Designing an antibody Fv against a ferredoxin

The target is a ferredoxin from Actinomycetota, a member of a family of small iron-sulfur electron carriers.

Target sequence: MMQIRTEGEDWVSLIVDEDRCIGIGQCELLEPEVFQLGDEDAISRVVDGAGLPRARALEVADRCPSSAISVAE

Starting Fv: VH: QVQLQESGPGLVAPSQSLSITCTVSGFSLTGHNINWVRQPPGKGLEWLGMIIAKGETFYNSALKSRLSISKDNSKSQVFLKMNSLHTDDTARYYCARQRLISFDYWGQGTTVTVSS VL: DIVLTQSPASLSASVGETVTITCRASGNAGRDVAWYQQKQGKSPQLLVYYADRLEDGVPSRFSGSGSGTQYSLKINSLQPDDFGSYYCQHLYGTTWTFGGGTKLEIK

The site centres on the target's E18–G25 loop and the helix that follows. At the start, the heavy chain grips the loop, while both chains reach helix residues Q26 and L29. Numbering runs sequentially along each chain. All structures here, and all gains, losses and ties, are computed estimates rather than measurements. Each variant is made from and compared with the working design, the best so far.

Variant 1. What does heavy K54→R / light T94→S do?

Result: Predicted binding is about unchanged, so the starting design stays. In CDR-H2, arginine keeps lysine's hydrogen bonds to the backbone of target D19 and C21 but loses E18 and I43. Light S94, like the threonine, only grazes the target, and heavy M50 loses target I24.

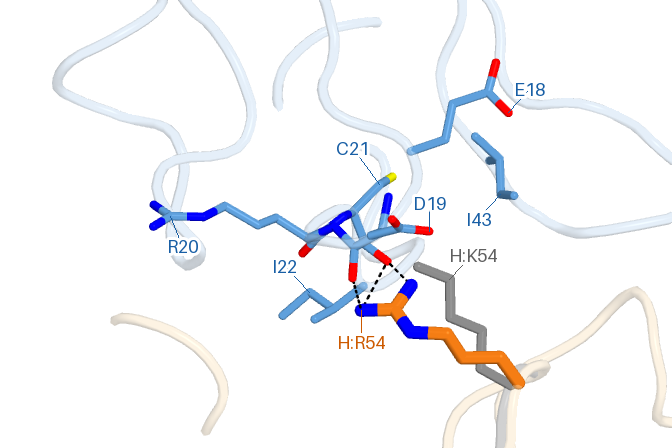
Heavy K54→R near target E18, D19, C21 and I43, with the old side chain gray, the new one orange and target residues blue. Each close-up shows one of several predicted models, with close polar atoms joined by dashes; the text follows the consensus of the predictions, so the two can differ.

Variant 2. How does heavy N33→Y / light Y49→L fare?

Result: It is expected to be a far weaker binder, and no reliable placement on the target emerges. Heavy N33 had hydrogen-bonded to the backbone of target I22 and G23, and light framework Y49 had rested against target L29. A bulky tyrosine may not fit at heavy 33, but either substitution could be responsible.

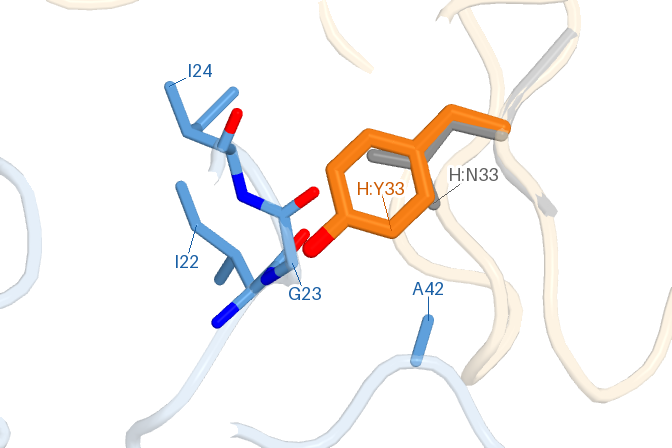
Heavy N33→Y, laid onto the earlier design's pose, near target I22, G23 and I24.

Variant 3. What follows from light G30→R?

Result: The predicted effect is strongly positive, and this becomes the working design. The CDR-L1 glycine had no lasting contact. Arginine forms a salt bridge with target D62, lies against target R63 and hydrogen-bonds to it through its own backbone. Light D32 also gains a salt bridge with R63. Reaching this second helix apparently outweighs having two positive charges close together.

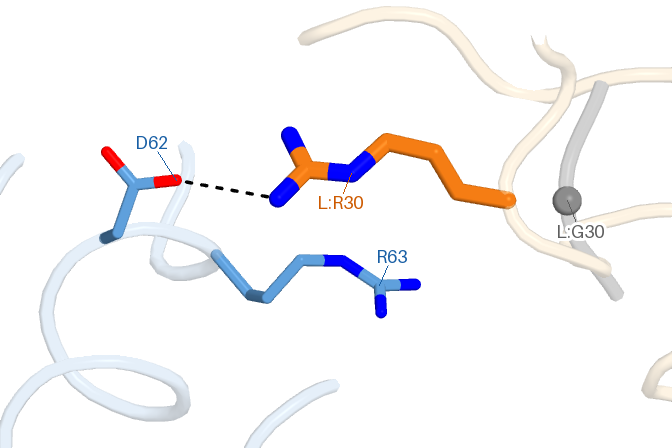
Light G30→R beside target D62 and R63.

Variant 4. How does heavy F58→I / light L91→V compare?

Result: It ranks worse. Heavy F58 had covered target I22 and light L91 had brushed target I24, while neither replacement holds a contact. The smaller side chains probably fall short of these hydrophobic residues.

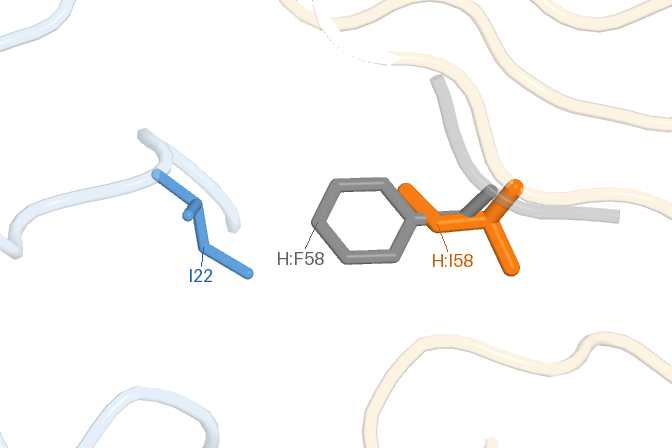
Heavy F58→I near target I22.

Variant 5. What is the effect of heavy L100→F / light R53→V?

Result: Predicted binding is weaker. In CDR-H3, phenylalanine keeps leucine's contacts with target G25 and E28 and adds L29. Valine, however, cannot replace the hydrogen bond from light R53 to the backbone of target L29, and heavy K54 loses target I43. Those losses may outweigh the added packing.

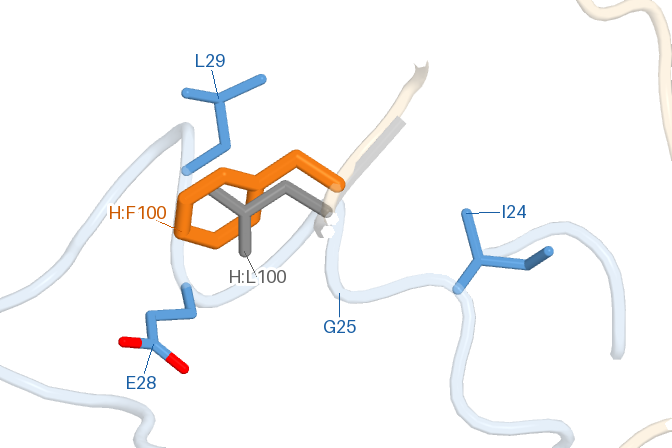
Heavy L100→F beside target G25, E28 and L29.

Variant 6. What happens with light D32→N / light Y92→E?

Result: This variant ranks better and becomes the working design. Neutral N32 keeps the hydrogen bond to target Q26 and trades the salt bridge with target R63 for a hydrogen bond. Light 92 has no lasting contact before or after. The contacts do not explain the gain, and neither substitution can take sole credit.

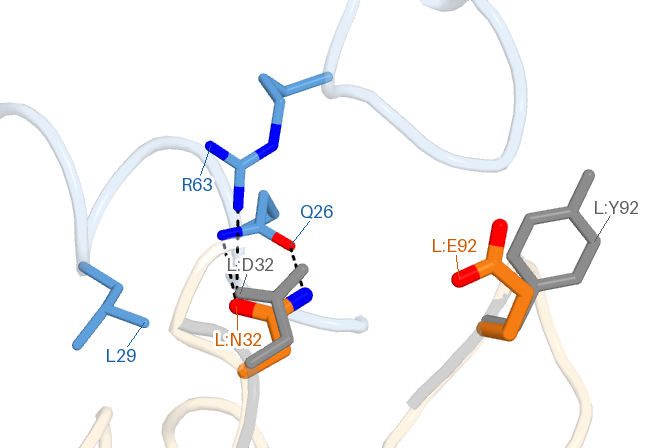
Light D32→N / light Y92→E with target Q26, L29 and R63.

Variant 7. Where does heavy I52→L / heavy L100→G lead?

Result: The predicted effect is strongly negative. Heavy L52 still meets target I22. Glycine at heavy 100 gains a main-chain hydrogen bond with target I24 but gives up leucine's packing against E28 and L29, while heavy N33 loses its bond to target G23. Uncovering the helix is a plausible cost.

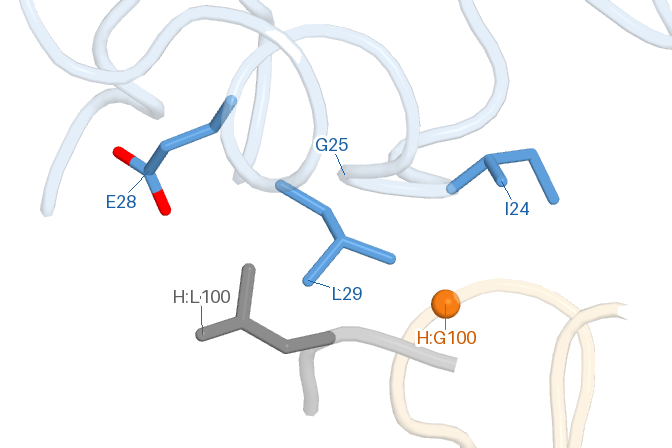
Heavy L100→G near target I24, E28 and L29.

Variant 8. How does heavy L100→W / light R30→D perform?

Result: It is expected to be a weaker binder. Tryptophan lies against target G25 and L29 and hydrogen-bonds to E28, which leucine had simply touched. Light D30 keeps the backbone bond to target R63 but loses the packing there. It also brings negative charge near target D62, which may be unfavorable.

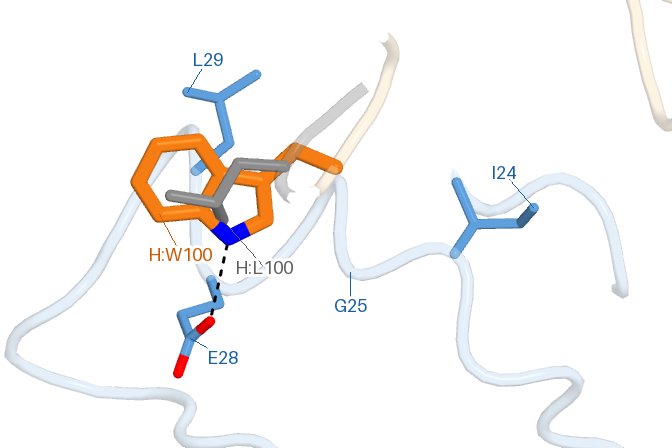
Heavy L100→W beside target G25, E28 and L29.

Variant 9. What comes of heavy L100→M / light Y50→L?

Result: Predicted binding is much weaker. Methionine keeps target E28 and L29 and adds G25, and light L50 still touches L29. Elsewhere, heavy R99 reaches target L37 and G38, while heavy M50 loses I24 and light R30 stops lying against R63. This suggests a shifted fit, with no clear single cause.

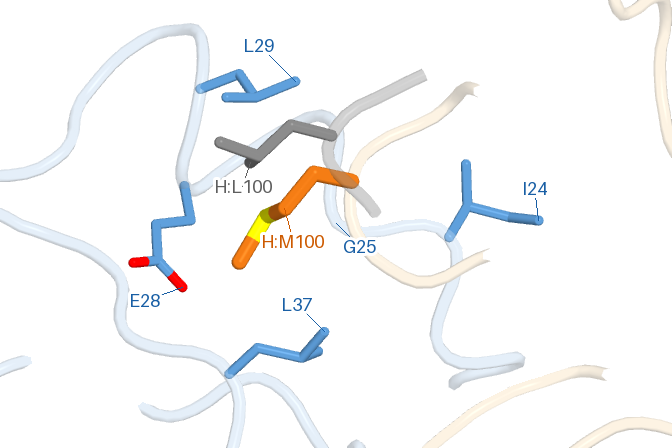
Heavy L100→M near target G25, E28, L29 and L37.

Variant 10. How does heavy I101→L / light N32→D rank?

Result: It ranks far worse. Leucine touches target I24, Q26 and L29 just as isoleucine did, and light D32 keeps the Q26 bond while restoring the salt bridge with target R63. These contacts do not account for the drop, though side-chain shape at heavy 101 or charge at light 32 might.

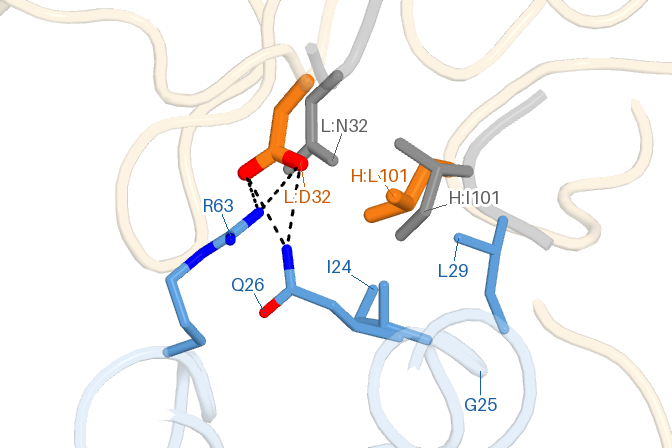
Heavy I101→L / light N32→D with target I24, Q26, L29 and R63.

Variant 11. What does heavy I101→E / light R30→Y bring?

Result: A much weaker binder is expected. Glutamate hydrogen-bonds to target Q26 but loses I24 and puts a charge beside hydrophobic L29, which is probably costly. Light Y30 still lies against target R63, but without the backbone hydrogen bond.

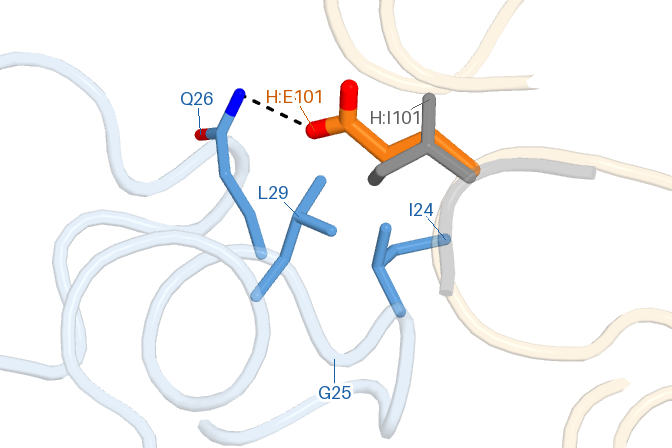
Heavy I101→E near target I24, Q26 and L29.

Variant 12. What is the outcome of heavy Q98→L / heavy I101→T?

Result: Predicted binding is stronger, and both substitutions enter the working design. Heavy L98 gives up glutamine's hydrogen bond to the backbone of target I24 but stays against that residue. Heavy T101 keeps target Q26 and L29 and swaps its packing on I24 for a main-chain hydrogen bond. Light W96 now meets I24, and light Y50 reaches L30. Together, the pair may enclose I24 more snugly.

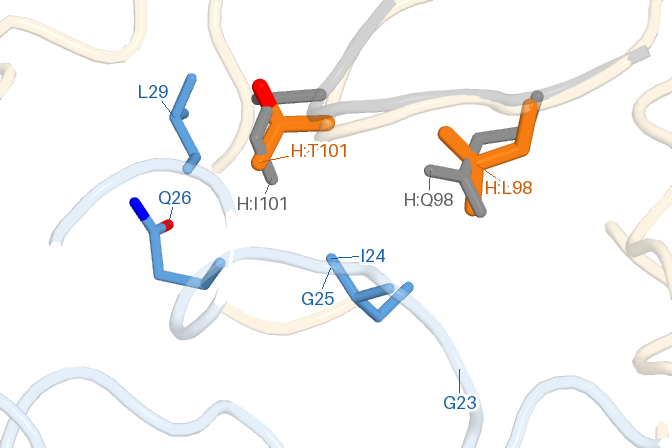
Heavy Q98→L / heavy I101→T around target I24, Q26 and L29.

Variant 13. What does heavy T101→S do?

Result: The predicted effect is negative. Serine keeps the main-chain bond with target I24 and hydrogen-bonds to Q26, but threonine's packing against Q26 and L29 disappears. Heavy L100 also loses target G25. Since only a methyl group is removed, its fit against the helix appears to matter more than the new hydrogen bond.

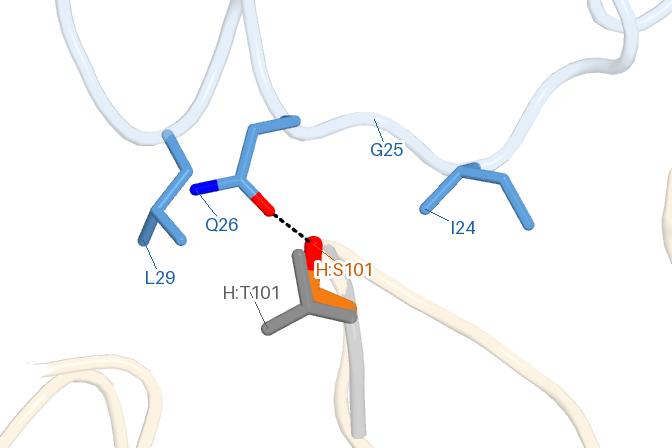
Heavy T101→S beside target I24, Q26 and L29.

Variant 14. How does heavy I52→T / light N32→D compare?

Result: This pair ranks worse. Threonine only skims target I22, which isoleucine had covered, and heavy N33 loses its bond to target G23. Light D32 keeps the Q26 bond and again forms a salt bridge with target R63. A looser hold on the loop may contribute, and the salt bridge does not rescue the variant.

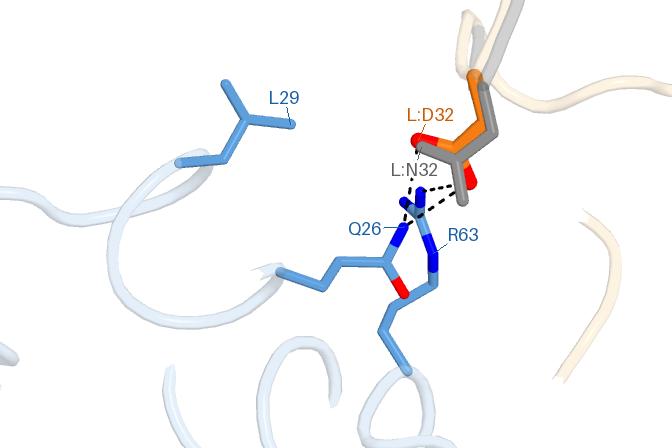
Light N32→D near target Q26 and R63.

Variant 15. What follows from heavy L98→R / light Y50→F?

Result: Predicted binding is far weaker. Arginine stays against target I24 and adds hydrogen bonds to the backbone of G23 and I24. Light F50 keeps target L29 but loses L30. The backbone bonds that heavy T101 made with I24 and light R53 with L29 also vanish. A long, charged side chain at heavy 98 may disturb the fit, though the missing tyrosine hydroxyl could matter too.

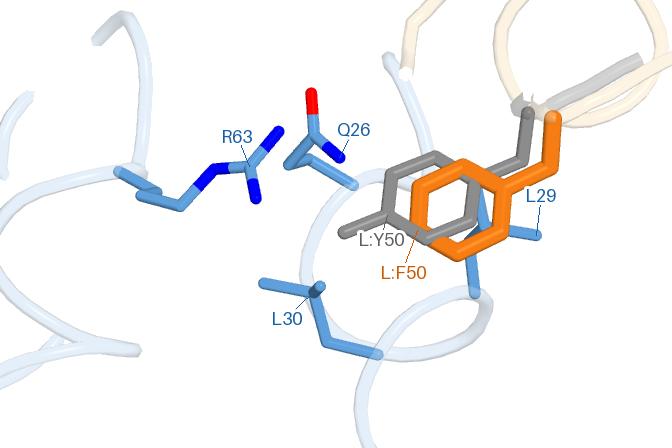
Light Y50→F near target L29 and L30.

Variant 16. How does heavy L98→N / light R30→T fare?

Result: The predicted effect is large and negative. Asparagine still touches target I24 and adds a bond to its backbone. Light T30 hydrogen-bonds to target R63 but loses the packing there and the salt bridge with D62, probably because it is short and uncharged. Heavy F58 also loses target I22.

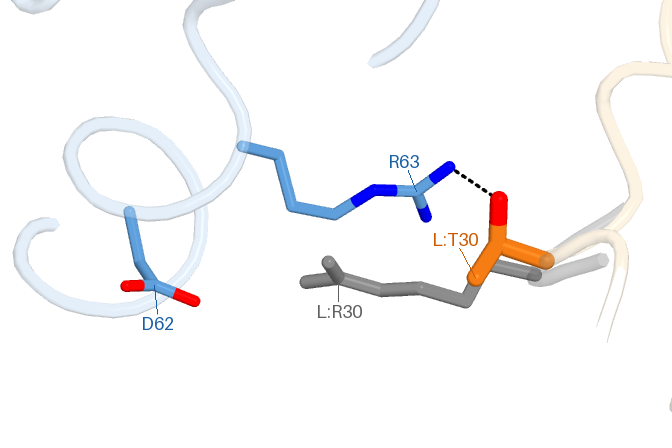
Light R30→T beside target D62 and R63.

The best design overall is variant 12, which carries heavy Q98→L / I101→T and light G30→R / D32→N / Y92→E. It ranks far better than the start, and its interface is predicted with confidence.

Final Fv: VH: QVQLQESGPGLVAPSQSLSITCTVSGFSLTGHNINWVRQPPGKGLEWLGMIIAKGETFYNSALKSRLSISKDNSKSQVFLKMNSLHTDDTARYYCARLRLTSFDYWGQGTTVTVSS VL: DIVLTQSPASLSASVGETVTITCRASGNARRNVAWYQQKQGKSPQLLVYYADRLEDGVPSRFSGSGSGTQYSLKINSLQPDDFGSYYCQHLEGTTWTFGGGTKLEIK

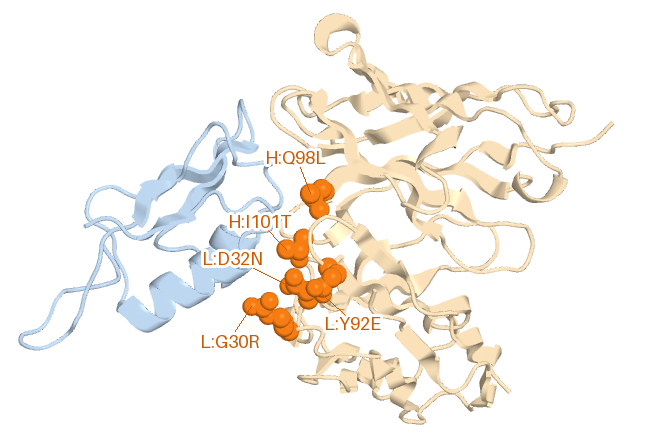
The final complex, with the target pale blue, the binder pale orange and side chains that differ from the start as orange spheres.

What does this target want from a binder? On the loop, the predictions favor hydrogen-bond donors for the exposed backbone: heavy N33 for target I22 and G23, and heavy K54 for E18, D19 and C21, with arginine apparently tolerated at 54. Heavy T30 likewise holds the backbone of target E40. They also favor hydrophobic cover, from heavy I52 and F58 over target I22 and from heavy M50, heavy L98 and light W96 around I24.

Along the adjoining helix, they favor leucine at heavy 100, a small branched threonine at heavy 101, neutral asparagine at light 32 facing target Q26, and light Y49, Y50 and R53 around target L29. The clearest single preference is arginine at light 30, reaching target D62 and R63.

The predictions argue against serine at heavy 101. Less certainly, because the substitutions came in pairs, they discourage bulk at heavy 33, smaller side chains at heavy 52 and 58, charge at heavy 98, heavy 101 or light 32, and replacing heavy L100, light R30 or light Y50. Avoid trading close packing for an extra hydrogen bond or salt bridge without checking what the neighbouring residues lose.